Editing a nanobody against an electron transfer flavoprotein subunit

The target is an electron transfer flavoprotein subunit alpha/FixB family protein from Pseudomonadota.

Target sequence: MTDRKNILMVAAEKQAEALRMASGLTLLDDAVRIVAWGKLPDEPAVAEQMEALAFAEVPLDELEASSSGMGVLARQIIDNDVVFIV

Starting nanobody, numbered sequentially along the chain: QVQLQESGGGLVQPGGSLRLSCAASGFLFIFKEMSWVRQAPGEGREWVSYITLAGKRKYYADSVKGRFTIARDNVKNTLYLLMDSLKSDDTAVYYCARNFGPPNYYNDLEYMDVWGQGTQVTVSS

Predicted complex (target, then binder):
């Protein structure tokens, strides 16, 4: 595959693992973005991963567990080429 | 709640300069691409400029390229638009907007989900 892909990482249950996977995916030339279902944990390991992701320019949204958050999630799923759910 | 609030608009003579500010709250500002959009009287909204999270990429509409500079301060959660060499055609309400979706939609107004109330810029002799 030679074309750049739009990759969506959905951080649902294993949010810290989802962030690590997103960081790994930035080693490819694909465009990675993250949606977290709810707020990310306030932990040092998560904060370190978030700093690295911001520097790598990986966008991140914290979505409400509500119908409006579900609507945003659905839009993001449609707009990306590859979706991971963790 | 999620909010964007513009400020810094005003009346200026042609050739003049202004700096617009946009204060962001209620979301992770550093993790969102941001845009400026303007609306001249009687016209639709026109995308003006876009900036990535760390500012590594900045894009401008052809009509403002070389005269406007987009910037952000991720410590203060503030987006800026520095406008130089202003022309009467720049008269508009200026909005800051939060982008979403993949980066190929950077100038697509349908992929901007949070908008400020706008600040008026008037360029008049």
């Amino acid at each position: 595959m030679t074309d750049r892909k739009n990759i969506l990482m959905v951080a649902a249950e294993k949010q810290a693992e989802a962030l690590r996977m997103a960081s790994g995916l930035t080693l490819l030339d694909d465009a990675v973005r993250i949606v977290a279902w709810g707020k990310l944990p306030d932990e040092p390991a998560v904060a370190e991963q978030m700093e690295a992701l911001a520097f790598a320019e990986v966008p991140l949204d914290e979505l409400e567990a509500s119908s409006s958050g579900m609507g945003v999630l659905a839009r993001q799923i449609i707009d990306n080429d590859v979706v991971f759910i963790v | 709640q999620v909010q964007l609030q513009e400020s810094g608009g005003g009346l200026v003579q042609p050739g003049g300069s202004l700096r617009l500010s946009c204060a962001a709250s209620g979301f992770l500002f550093i993790f969102k691409e941001m845009s400026w959009v303007r609306q001249a009287p009687g016209e639709g909204r026109e995308w003006v400029s876009y900036i990535t999270l760390a500012g590594k990429r900045k894009y401008y509409a052809d009509s403002v390229k070389g005269r406007f500079t987009i910037a952000r301060d991720n410590v203060k959660n503030t987006l800026y638009l520095l406008m130089d060499s202003l022309k009467s055609d720049d008269t508009a309400v200026y909005y800051c907007a939060r982008n979403f979706g993949p980066p190929n939609y950077y100038n697509d107004l349908e992929y901007m989900d949070v908008w400020g109330q706008g600040t008026q810029v008037t360029v008049s002799s």

All structures and binding effects described here are computed, not measured.

Candidate 1. Is the binder edit G101→V predicted to enhance affinity, reduce it or be neutral?

Result: Predicted affinity is greatly reduced. G101, in CDR3, hydrogen-bonds through its backbone to target R33, and with valine the binder has no reliable pose. The loop may need glycine's small size or flexibility. The starting design remains the reference, the best design so far, on which each candidate is built.

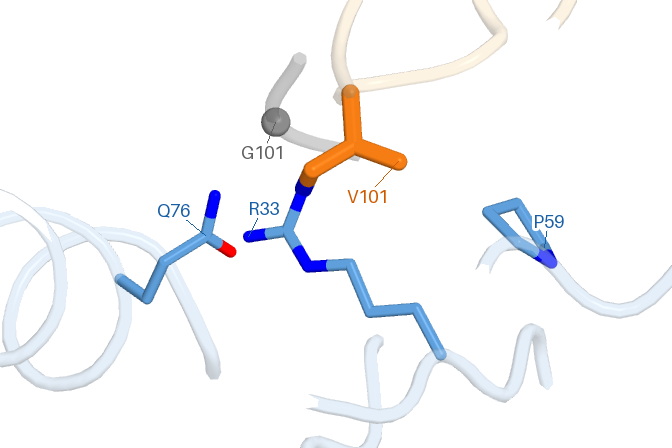
G101→V near target R33, P59 and Q76, with the old residue gray, the new one orange and the target's residues blue. The close-ups each come from a single predicted structure, whose polar contacts are dashed; the discussion ignores those that don't recur across predictions.

Candidate 2. Does L53→V + K56→Y improve predicted binding?

Result: No, it is predicted to be neither better nor worse. In CDR2, valine still touches target E57 and P59 but gives up leucine's contact with V58 and backbone hydrogen bond to E57. Tyrosine preserves lysine's hydrogen bonds to target F55 and E57. Binder I30 also leaves target A54, yet these losses carry no evident net cost.

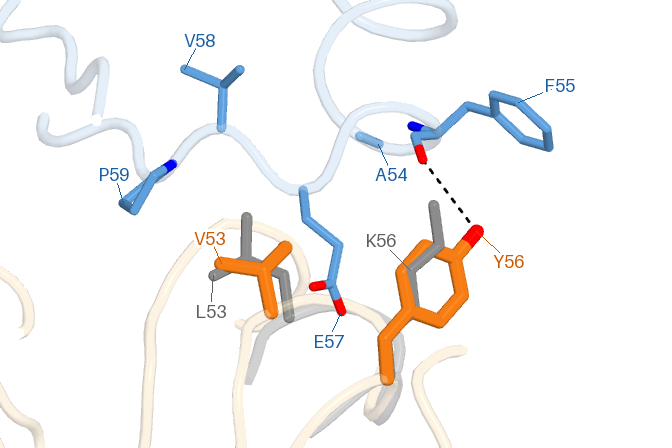
L53→V + K56→Y beside target F55, E57, V58 and P59.

Candidate 3. Does N104→Q weaken or strengthen the modelled association?

Result: It strengthens the modelled association, and Q104 enters the reference. Glutamine offers the same amide as asparagine on a longer side chain. Both hydrogen-bond from CDR3 to target N6, so the contacts do not explain the gain.

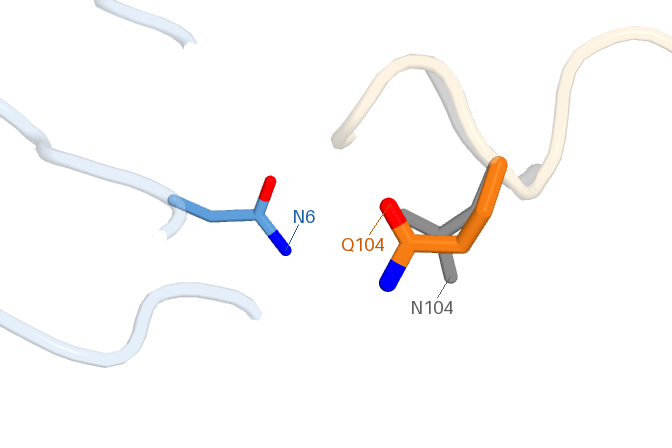
N104→Q beside target N6.

Candidate 4. Should you expect I30→R to boost binding?

Result: Yes, a boost is predicted, and R30 is carried forward. In CDR1, isoleucine rests against target A54, whereas arginine forms a salt bridge with E51 on the same helix. The charge pair may help, or this position may simply suit a polar residue better than a hydrophobic one.

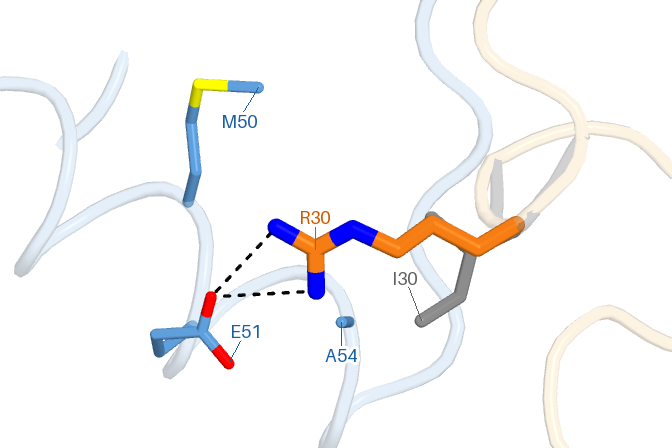
I30→R near target M50, E51 and A54.

Candidate 5. How would you classify the predicted effect of K56→R: affinity-enhancing, affinity-reducing or neutral?

Result: Neutral in the prediction, so K56 stays. Arginine keeps the hydrogen bond to the backbone of target F55 and trades a backbone hydrogen bond to target E57 for a salt bridge. A new charge pair does not guarantee a gain.

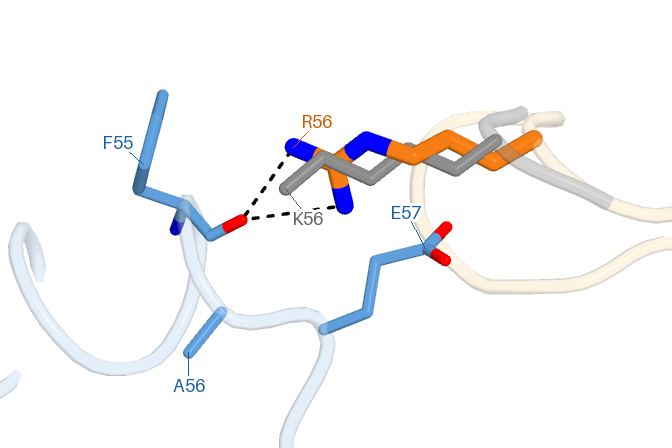
K56→R beside target F55, A56 and E57.

Candidate 6. Does L53→K + K56→N represent an improvement in computed binding?

Result: No, it is computed to be a large regression. In the reference, these CDR2 residues together engage target F55, E57, V58 and P59, but the variant cannot be placed with confidence. A charge may be unwelcome where leucine meets nonpolar target V58 and P59, although this pair does not separate the edits.

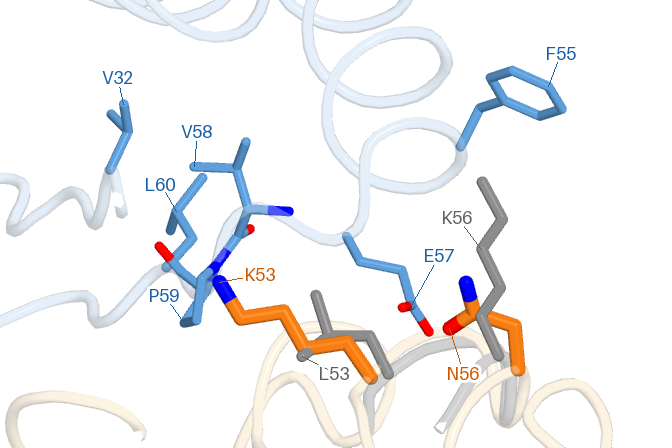
L53→K + K56→N laid onto the earlier design's pose, near target F55, E57, V58 and P59.

Candidate 7. Is K32→S + L53→P predicted to weaken or strengthen the association?

Result: It is predicted to strengthen it, and both edits join the reference. Binder K32 forms a salt bridge with target D61 but sits near the like charge of target R33. Serine makes no lasting contact, and binder R98 now pairs with D61. Proline keeps only leucine's packing against target E57. Elsewhere, binder L28 gains contact with target L60, while binder Y111 loses target R75. Relief of repulsion or a stiffer CDR2 could contribute, but neither edit can be credited alone.

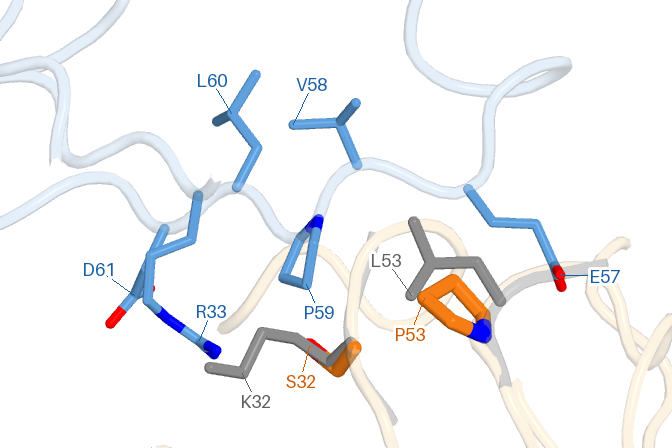
K32→S + L53→P near target R33, E57, P59 and D61.

Candidate 8. Would you expect tighter binding from K56→N alone?

Result: No, expect little change. Asparagine loses lysine's hydrogen bond to the backbone of target F55 and adds one to target E57, keeping the other E57 contacts. This tolerance points to L53→K as the likelier problem in candidate 6, though the reference has since changed.

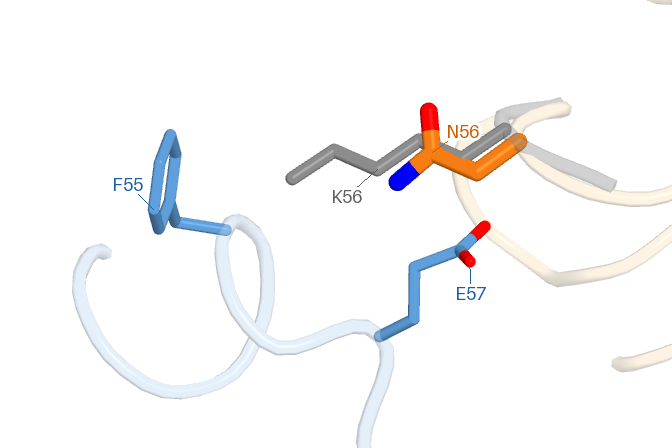
K56→N beside target F55 and E57.

Candidate 9. Does F100→Y raise predicted affinity, lower it or leave it level?

Result: Predicted affinity stays about level. In CDR3, F100 lies against target R75 and hydrogen-bonds through its backbone to target R33. Tyrosine does the same and adds hydrogen bonds to target R75 and, through its backbone, Q76. These may only repay the cost of displacing water.

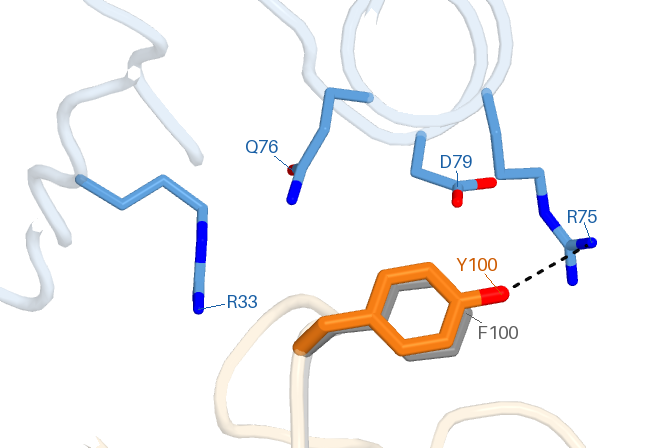
F100→Y among target R33, R75, Q76 and D79.

Candidate 10. Is T52→D an improvement in modelled binding?

Result: No, modelled binding is far worse. T52 in CDR2 hydrogen-bonds to target E57, whereas aspartate sets a negative charge beside that carboxylate. Binder A54 and G55 lose their backbone hydrogen bonds to E57, and binder P53 shifts to target P59. Repulsion probably dislodges the glutamate from the loop, and its new salt bridge with binder K56 does not compensate.

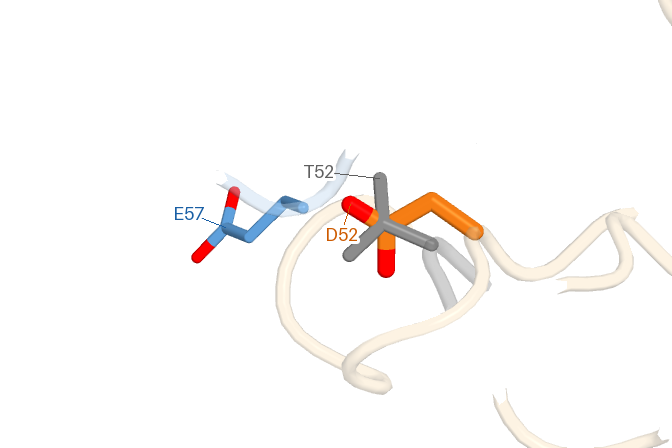
T52→D beside target E57.

Candidate 11. Does P53→Y loosen or tighten the predicted association?

Result: It loosens the predicted association greatly. Proline sits against target E57, while the tyrosine variant finds no dependable binding pose. The aromatic ring may be too bulky for this spot.

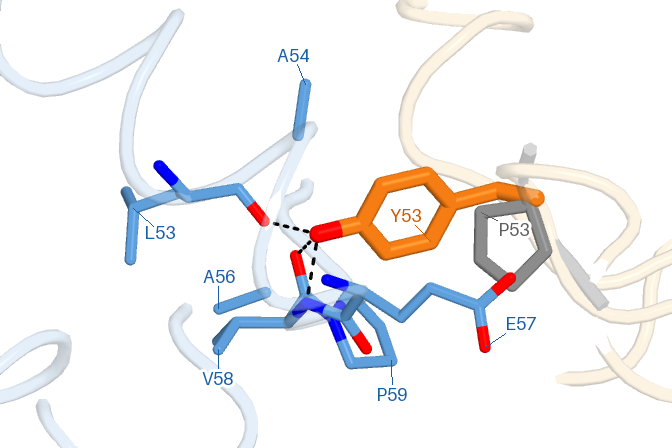
Binder P53→Y near target L53, A54, E57, V58 and P59.

Candidate 12. Should you expect F100→R to boost binding?

Result: No, expect about the same binding. Arginine still lies against target R75 despite their like charges, keeps the backbone hydrogen bond to target R33 and adds one to Q76. Binder Y111 loses its hydrogen bond to target D79. Backbone bonding and some packing seem to be enough at position 100.

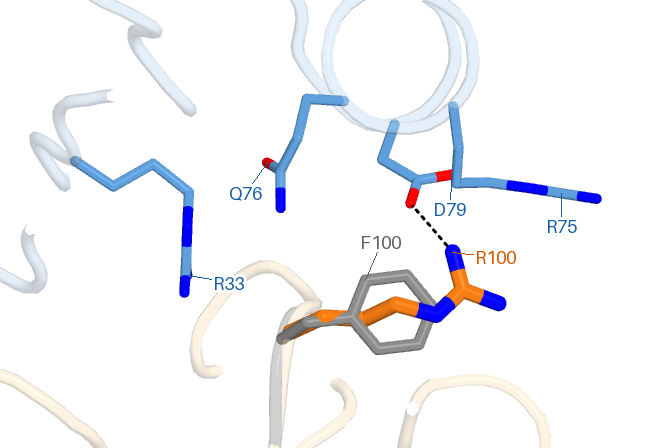
F100→R among target R33, R75, Q76 and D79.

Candidate 13. Is L28→N + T52→K computed to be affinity-enhancing, affinity-reducing or neutral?

Result: It reduces computed affinity. In CDR1, asparagine exchanges leucine's packing against target L60 and E62 for a hydrogen bond to E62. Lysine touches target E57 but loses threonine's hydrogen bond and forms no salt bridge. Lost nonpolar contact, a poorly accommodated lysine or both could be responsible.

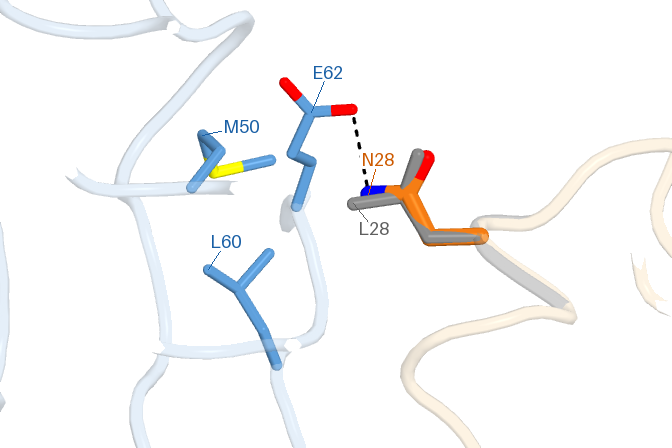
L28→N near target M50, L60 and E62.

Candidate 14. Does T52→L + R57→K improve predicted binding?

Result: No, predicted binding is essentially unchanged. Leucine replaces threonine's hydrogen bond to target E57 with packing, and binder residue 57 only grazes that glutamate in either form. Binder P53 and Y111 gain contact with target P59 and R75, respectively. The hydrogen bond from position 52 looks dispensable here, which supports charge as the trouble with aspartate.

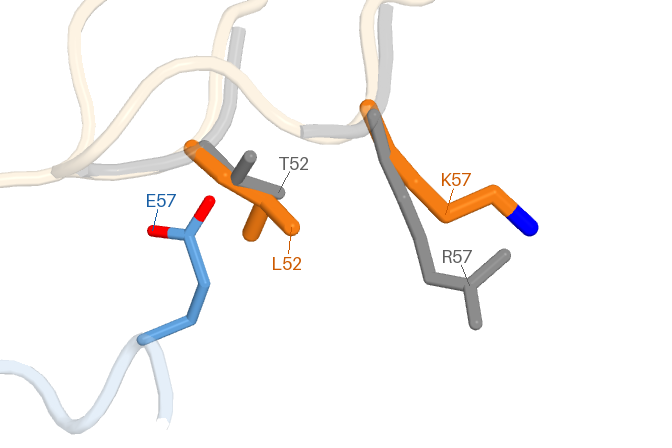
Binder T52→L + R57→K beside target E57.

Candidate 15. Does R30→A + F31→H weaken or strengthen the modelled association?

Result: It weakens the modelled association. Alanine gives up the salt bridge to target E51 and scarcely reaches target A54. Binder F31 fills a hydrophobic patch formed by target M50, L53, A54 and L60. Histidine keeps the backbone pairing with L60 and adds a hydrogen bond to the M50 backbone, but no longer reaches L53. A smaller, polar ring plausibly suits the patch less well, though either edit may contribute.

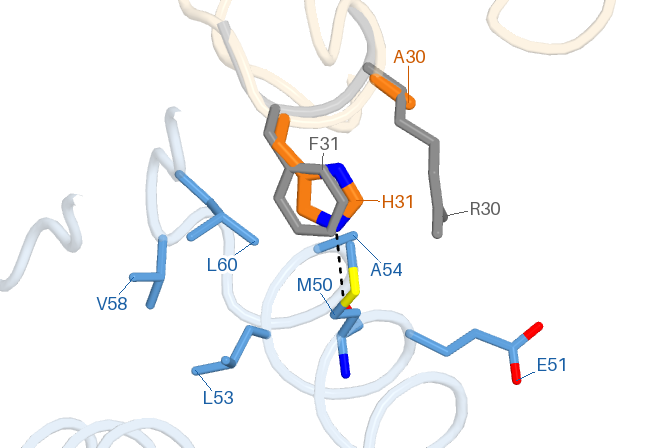
R30→A + F31→H near target M50, E51, L53, A54 and L60.

Candidate 16. Would you expect R30→N to increase binding?

Result: No, expect no real change, and R30 stays. Asparagine has no persistent target contact, so the salt bridge to target E51 disappears, and binder L28 also loses target L60. The gain in candidate 4 may therefore owe more to replacing isoleucine with a polar residue than to the charge pair.

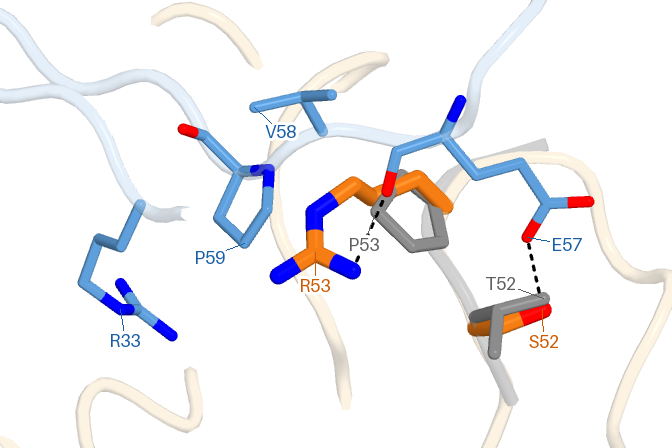
R30→N near target M50, E51 and A54.

Candidate 17. Is T52→S + P53→R predicted to enhance affinity, reduce it or be neutral?

Result: Predicted affinity falls sharply. The original residues both contact target E57, while the variant has no trustworthy pose to inspect. Serine keeps threonine's hydroxyl, so arginine is the likelier cause, echoing the candidates with lysine or tyrosine at binder position 53.

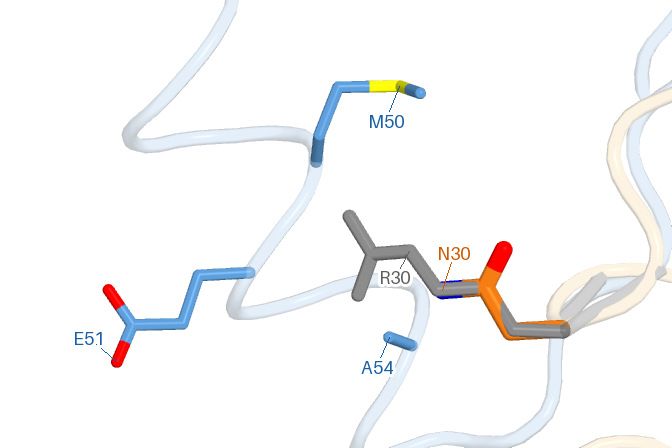
T52→S + P53→R near target R33, E57, V58 and P59.

Candidate 18. Does T52→S + K56→R represent an improvement in computed binding?

Result: No, computed binding roughly matches the reference. Serine preserves the hydrogen bond to target E57, and arginine retains lysine's contacts. Binder R56 and R57 both gain salt bridges to E57 without apparent benefit. That serine is tolerated here adds to the suspicion about P53→R in candidate 17.

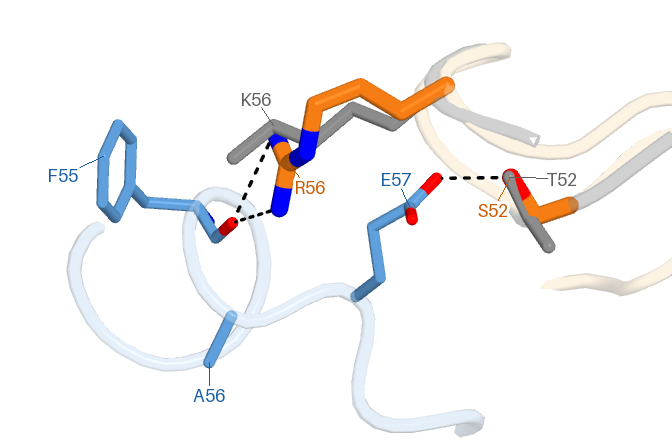
T52→S + K56→R beside target F55, A56 and E57.

Candidate 19. Is F31→L predicted to weaken or strengthen the association?

Result: It is predicted to weaken it greatly. Like phenylalanine, leucine touches target M50, L53, A54 and L60 and pairs with the L60 backbone. Binder L28 and Y111 even gain contact with target M50 and R75, respectively. The contacts do not explain the drop, but a broad aromatic ring may fill this patch better than a branched side chain.

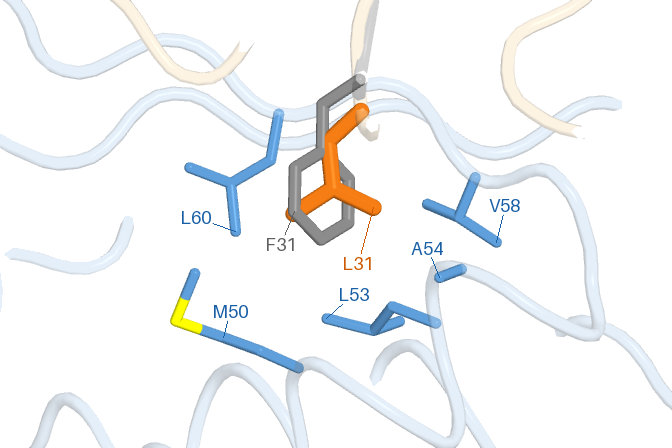
F31→L among target M50, L53, A54, V58 and L60.

The best design overall is candidate 7, carrying I30→R + K32→S + L53→P + N104→Q. Its interface is modelled with confidence, and its predicted binding is far better than that of the starting design.

Final sequence: QVQLQESGGGLVQPGGSLRLSCAASGFLFRFSEMSWVRQAPGEGREWVSYITPAGKRKYYADSVKGRFTIARDNVKNTLYLLMDSLKSDDTAVYYCARNFGPPQYYNDLEYMDVWGQGTQVTVSS

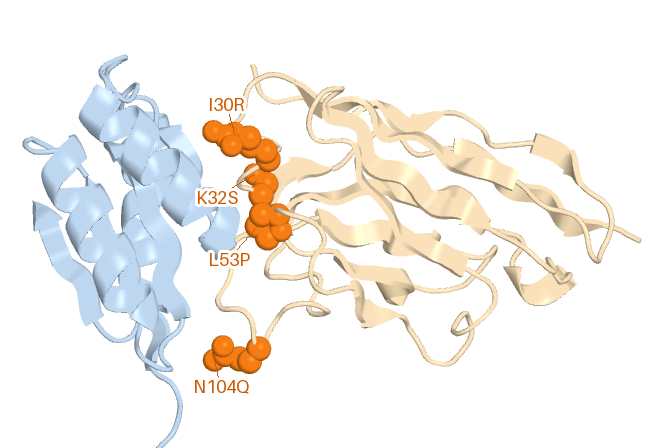
The final complex, with the target pale blue, the binder pale orange and the side chains that differ from the start as orange spheres.

Against this target, the predictions favor a CDR1 with phenylalanine at 31, covering target M50, L53, A54 and L60, and a polar residue such as arginine or asparagine at 30. Binder L28 is worth keeping, though it is only changed in a pair. Serine at 32 is favored together with proline at 53, leaving binder E33 and R98 to form salt bridges with target R33 and D61, respectively.

In CDR2, they favor a loop that holds target E57 through the backbone of binder residues 54 to 56, with a compact nonpolar residue at 53 and an uncharged one at 52. In CDR3, they favor glycine at 101 against target R33, while the unedited binder P102, P103 and Y111 cover target N6, A31 and D79. Glutamine is preferred to asparagine at 104 for no visible reason. Binder positions 56 and 100 accept varied side chains, but extra polar contacts there bring no predicted gain. The binder changes to avoid are a negative charge at 52, a bulky or positively charged residue at 53, valine at 101 and the loss of phenylalanine at 31.